Student: The target is FliJ, a flagellar protein from Xylophilus. These are the sequences.

Target: MVNALHGGLQVAIDLATRQRDQAAAQLSQARSAERGAQEQLDQLQTYAAEAESRWTLQAQVQASPELMQHHYQFMARLYQTVEMQRGVMAQHARQMNACALRLRDTELRLGSLQKVVARKHLEAERLQARRDQKDVDEFAAVQMRRLAAAPAFGGED

Starting binder: MEDDEAEEEEGERAIRRAPRAAALVVVFFSNNGGDPSEIKRLIIFFLLDLKAIKEERRRRRRRRRR

Where is the site?

Tutor: It spans two helical stretches of the target, Q40 to Q58 and L67 to V88, which the binder meets with two helices of its own. All structures and outcomes here are computed, not measured, with each effect coming from a comparison of predicted interfaces. Each change is made in the binder and judged against the template, the best design so far.

Student: Binder L24, on the first helix, rests against target Q40 and L44. What does L24->I do?

Tutor: It is predicted to be neutral, so the template stays. Isoleucine reaches the same residues, suggesting that either branched hydrocarbon fits.

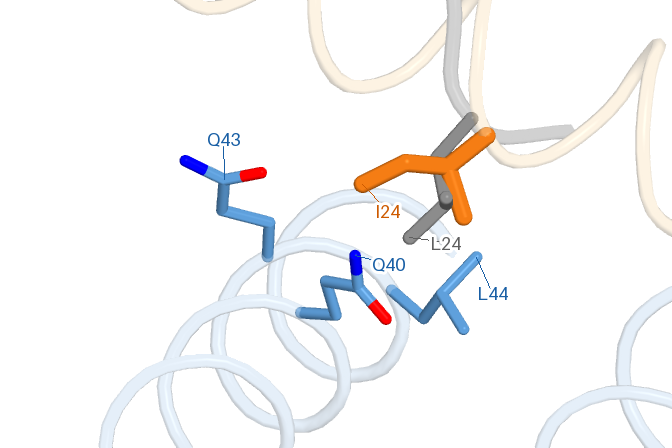
L24->I near target Q40, Q43 and L44, with the old side chain gray, the new one orange and target residues blue. The close-ups each come from a single predicted structure, whose polar contacts are dashed; only those that persist from model to model count as bonds in the text.

Student: Further along, N32 lies against target R77 and M84. What about N32->Q?

Tutor: No real difference is predicted. The longer amide hydrogen-bonds to target R77 and T81, and the binder's G33 backbone also bonds to R77, but binder L24 loses target L44. Gains and losses may cancel.

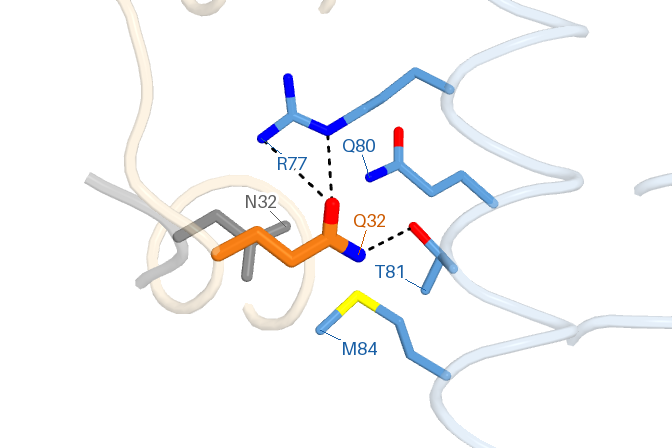
N32->Q with target R77, Q80, T81 and M84.

Student: On the second helix, E38 forms a salt bridge with target R77, and E56 grazes target R54. How does E38->P/E56->K fare?

Tutor: The predicted effect is strongly negative, with no reliable placement of the binder. Proline cannot make the salt bridge, and lysine puts a positive charge near an arginine. Either could be responsible.

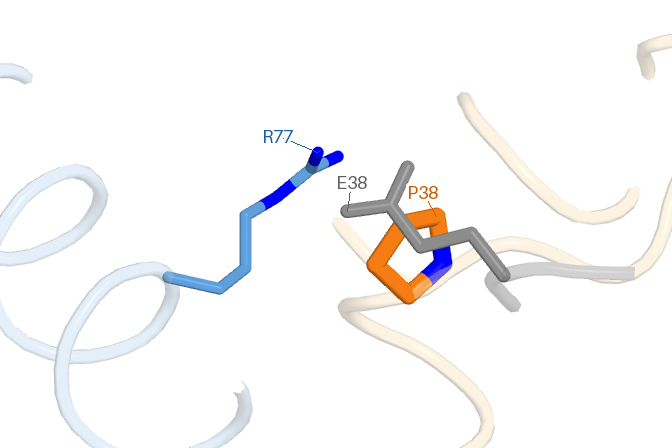
E38->P near target R77, with the variant laid onto the template's pose.

Student: Binder F45 touches target W55, L67, H70, H71 and F74. What happens with F45->N?

Tutor: It is predicted to bind far worse, and its position becomes uncertain. A small polar amide probably cannot replace a large ring in such aromatic surroundings.

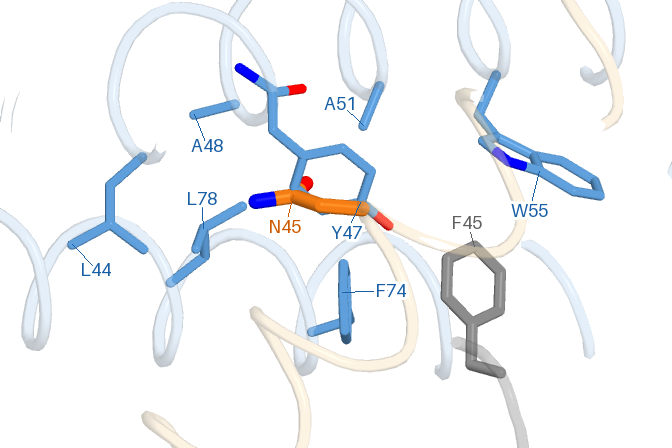
F45->N superimposed on the template's pose, with target L44, Y47, A48, A51, W55, F74 and L78.

Student: Binder L42 sits against target F74 and R77, while A52 only brushes target W55. And L42->H/A52->D?

Tutor: The pair is expected to hurt, and no dependable pose emerges. Both changes bring polar groups next to aromatic rings, a plausible cost, though their shares cannot be separated.

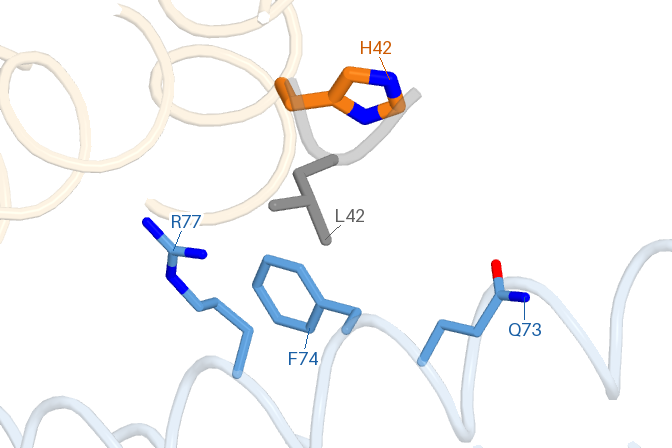
L42->H near target Q73, F74 and R77, overlaid on the template's pose.

Student: Binder F29 leans on target F74 and R77. What is the effect of F29->L?

Tutor: It is predicted to bind about as well, and the template is unchanged. Leucine holds no consistent contact with the target, and binder F28 loses target L44. The ring at 29 seems dispensable.

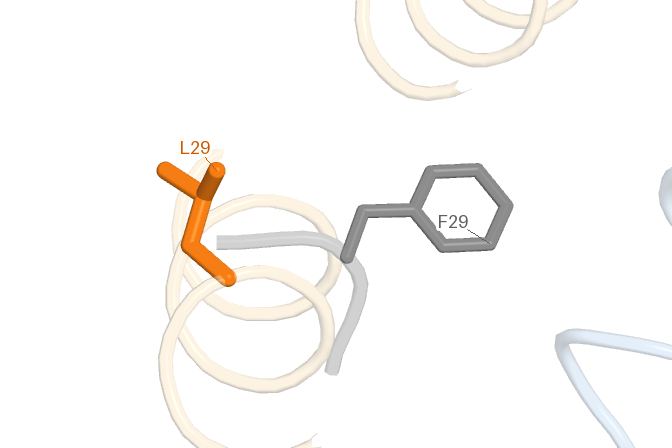
F29->L with the old binder laid onto the new pose, where no target residue is close enough to draw.

Student: Back to A52, at the edge of target W55. What does A52->R give?

Tutor: The predicted effect is negative, and the binding arrangement is uncertain. A positive charge near target R54 may be unwelcome.

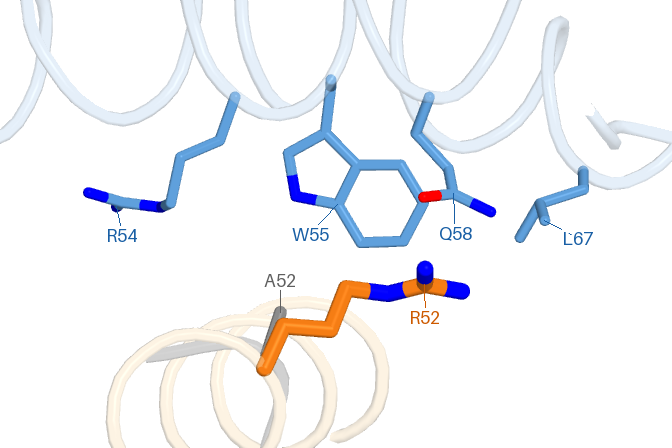
A52->R with target R54, W55, Q58 and L67.

Student: And A52->L, at that same spot beside target W55?

Tutor: This is predicted to bind better and becomes the template. Leucine nestles against target R54, W55 and Q58. Binder L48 also reaches W55, though binder D49 loses its packing with target Y47. An uncharged, medium-sized side chain probably covers surface that alanine leaves bare.

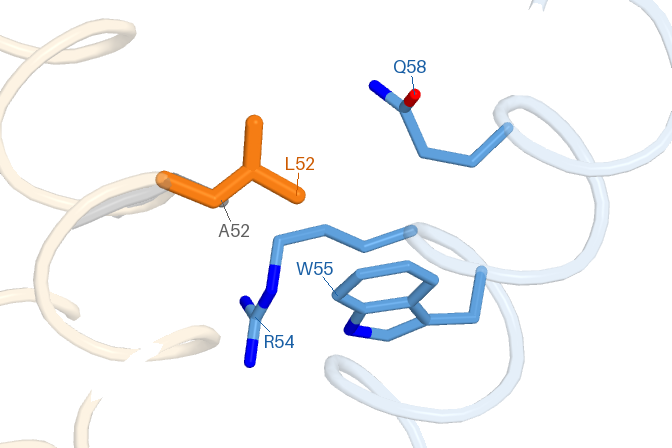
A52->L with target R54, W55 and Q58.

Student: Binder F46 contacts target Y47 and F74. What about F46->P?

Tutor: It is predicted to be highly deleterious, leaving no trustworthy pose. Proline removes the ring and lacks the backbone NH that a helix uses for hydrogen bonding, so both contact and shape may suffer.

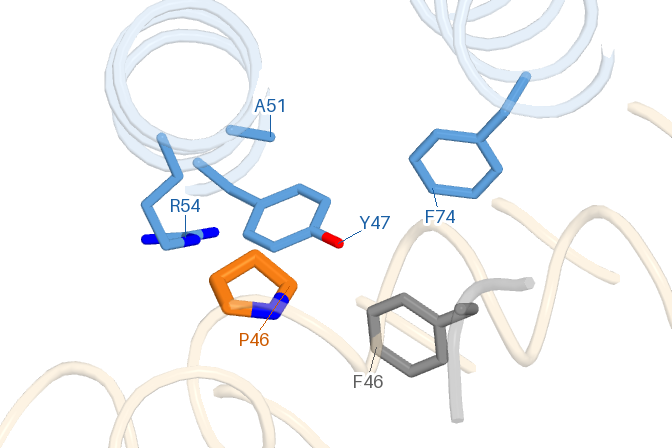
F46->P placed onto the template's pose, with target Y47, A51, R54 and F74.

Student: Binder F28 lies against target L44, T81 and Q85. How does F28->H do?

Tutor: The predicted effect is positive, and it joins L52 in the template. Histidine touches target T81 and M84 and hydrogen-bonds to Q85, so a ring with polar atoms seems to suit this partly polar patch. Other contacts shift too: binder R17 gains target Q43 and T46, binder V25 loses target Y47, and binder F29 loses target F74 and L78. The hydrogen bond may therefore be only part of the reason.

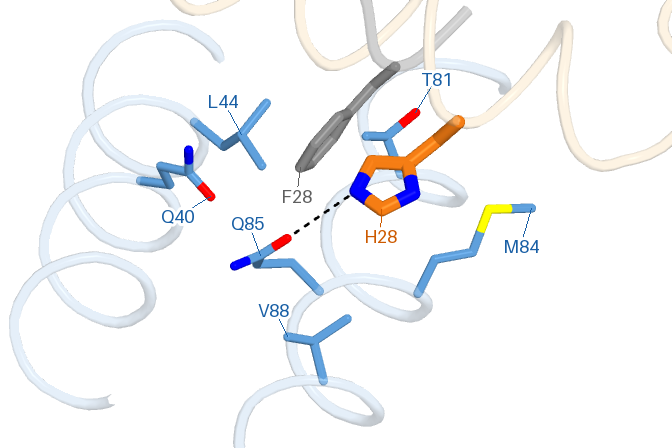
F28->H with target Q40, L44, T81, M84, Q85 and V88.

Student: In this template, N32 only skims target M84. What does N32->M do?

Tutor: It is expected to hurt. Methionine reaches target R77, Q80, T81 and M84, yet binder R17 loses target Q43, A18 loses Y47 and V25 loses T81. Perhaps it shifts the first helix, though other contacts return and the cause is unclear. Touching more residues need not improve a design.

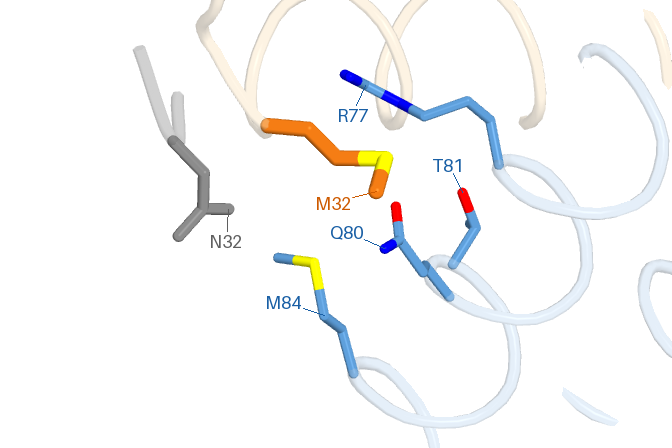
N32->M with target R77, Q80, T81 and M84.

Student: Binder R17 lies along target Q43, T46 and Y47 and forms a salt bridge with E50. H28 has its bond to target Q85. What about R17->T/H28->L?

Tutor: That variant is predicted to bind worse. Threonine scarcely reaches target Y47 and E50, while leucine touches T81 and Q85 without a hydrogen bond. Either lost polar interaction could explain it, as could binder L42 slipping off target F74.

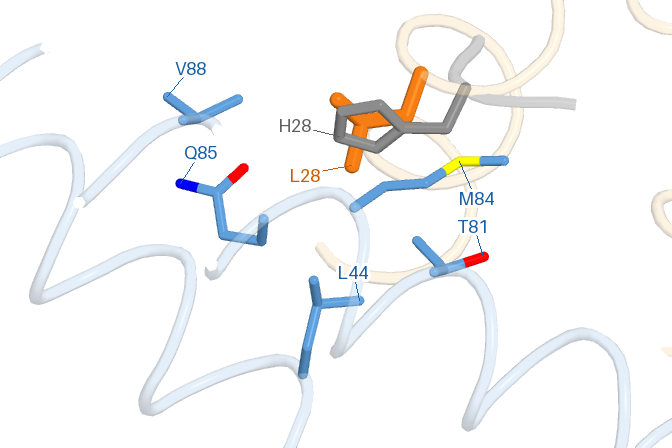
H28->L with target L44, T81, M84, Q85 and V88.

Student: Binder F46 now rests mainly on target F74. And F46->L?

Tutor: The change is predicted to be deleterious. Leucine loses F74 and only grazes target Y47. It suits a helix well, so the missing aromatic ring is the likely problem.

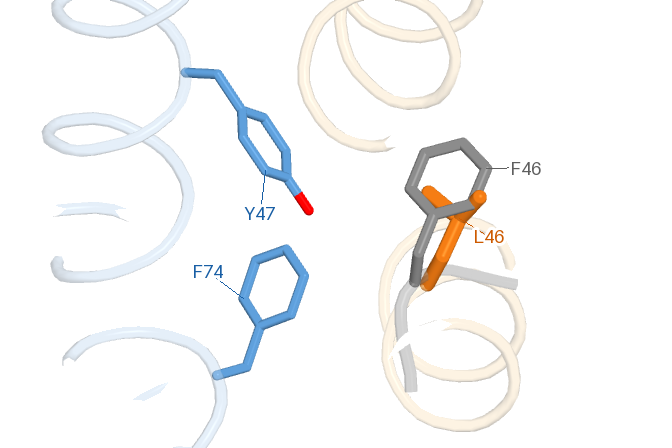
F46->L with target Y47 and F74.

Student: Binder L24 meets target Q40 and L44, and binder L48 meets target W55 and L67. How does L24->V/L48->W fare?

Tutor: It is expected to hurt badly. Valine keeps only L44, tryptophan finds no lasting contact, and binder R17 loses target Q43 and T46. Valine may be too short or tryptophan too bulky, but neither is tested alone.

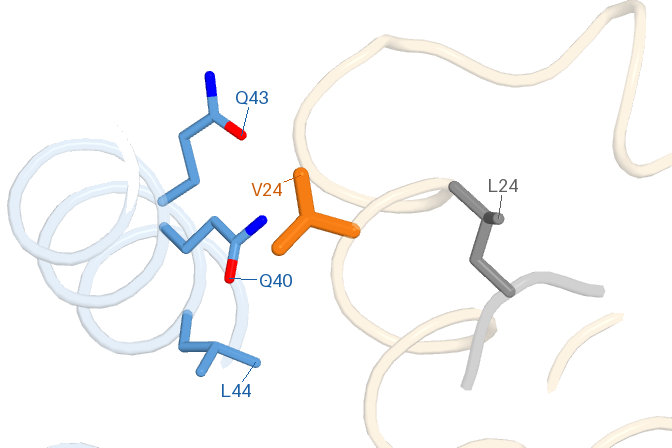
L24->V near target Q40, Q43 and L44, with the old binder laid onto the new pose.

Student: With L24 still against target Q40 and L44, and F29 against target R77, what does L24->I/F29->M give?

Tutor: The pair is predicted to be beneficial, and both changes enter the template. Each keeps those partners, while binder F46 and D49 regain packing with target Y47 and binder R17 loses target Q43. Flexible methionine may let the helices settle better. Still, L24->I was neutral only in an earlier template, so methionine cannot take sole credit.

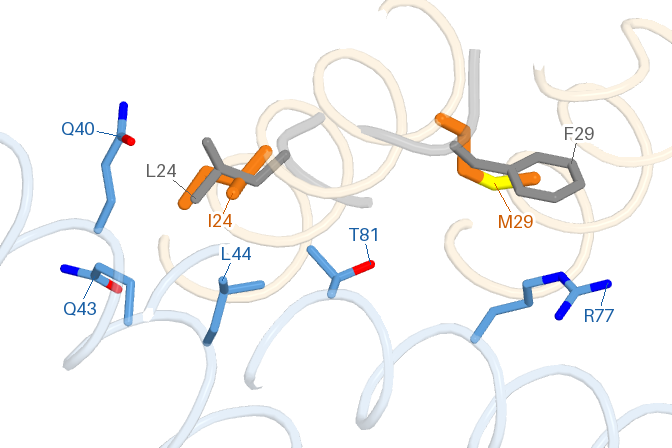
L24->I/F29->M with target Q40, Q43, L44, R77 and T81.

Student: Binder V25 touches target T81, and L52 covers target R54, W55 and Q58. What about V25->I/L52->F?

Tutor: The predicted effect is negative. Isoleucine adds target L78, while phenylalanine keeps W55 and Q58 but loses R54. The ring may fit less well than leucine, or the larger residue at 25 may crowd the interface.

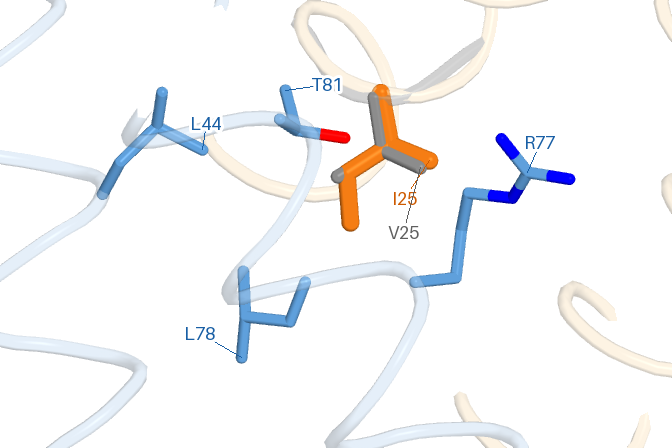
V25->I with target L44, R77, L78 and T81.

Student: Binder A18, on the first helix, sits against target Y47. What does A18->S do?

Tutor: It is predicted to bind much worse, and serine keeps only a faint contact with Y47. A hydroxyl may be poorly accommodated against the ring, and serine favors helices less than alanine does. The contacts alone hardly account for so large a drop.

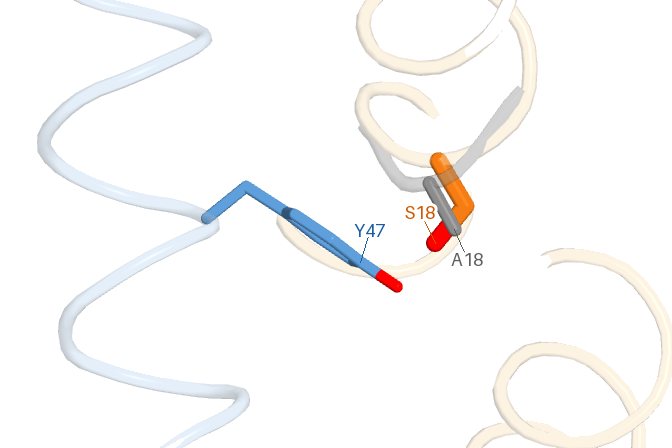
A18->S beside target Y47.

Student: Binder V25 contacts target T81, and F46 contacts target Y47 and F74. And V25->T/F46->I?

Tutor: The predicted effect is sharply negative. Threonine has no stable contact, isoleucine keeps Y47 but loses F74, and binder L52 loses target Q58. This fits the other losses of the ring at 46, though the added polarity at 25 may contribute.

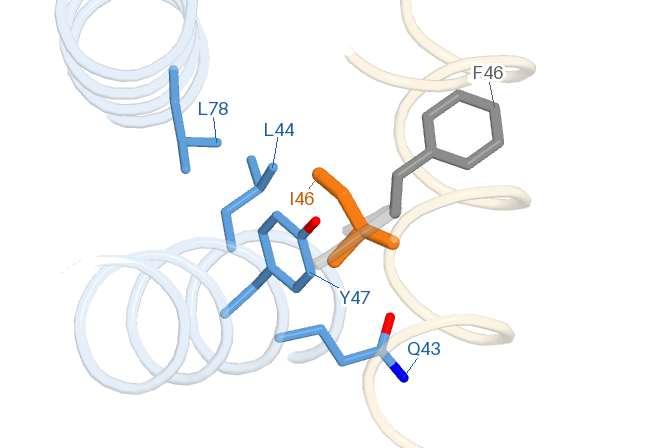
F46->I near target Q43, L44, Y47 and L78, with the old binder laid onto the new pose.

Student: Which design comes out best overall?

Tutor: The one carrying L24->I/F28->H/F29->M/A52->L. It is predicted to bind far better than the starting binder, with a confidently modelled interface.

Final binder: MEDDEAEEEEGERAIRRAPRAAAIVVVHMSNNGGDPSEIKRLIIFFLLDLKLIKEERRRRRRRRRR

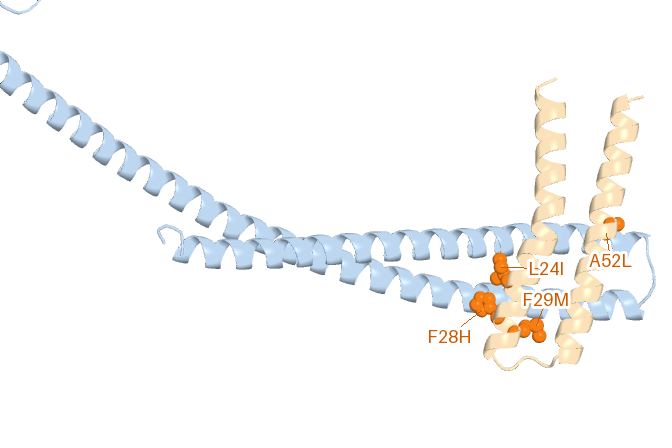
The whole final complex, with the target pale blue, the binder pale orange and the side chains that differ from the start as orange spheres.

Student: What does this target want from a binder?

Tutor: The predictions favor aromatic rings at binder 45 and 46, against the target's Y47, W55, H70, H71 and F74. Around them, they favor leucine at 52 beside target W55, alanine at 18 against target Y47, and histidine at 28, bonding to target Q85. Leucine or isoleucine serves at 24, and 29 can do without a ring, with methionine there in the best design.

That design also keeps salt bridges from binder R17, E38 and D49 to target E50, R77 and R54 respectively, along with nonpolar binder V25, L42 and L48. None of these is tested alone, so their importance is less certain.

The predictions argue against giving up the ring at 45 or 46, and against arginine at 52, serine at 18 or methionine at 32. Proline in the second helix, aspartate or phenylalanine at 52 and tryptophan at 48 also look risky, though most of that evidence comes from paired changes.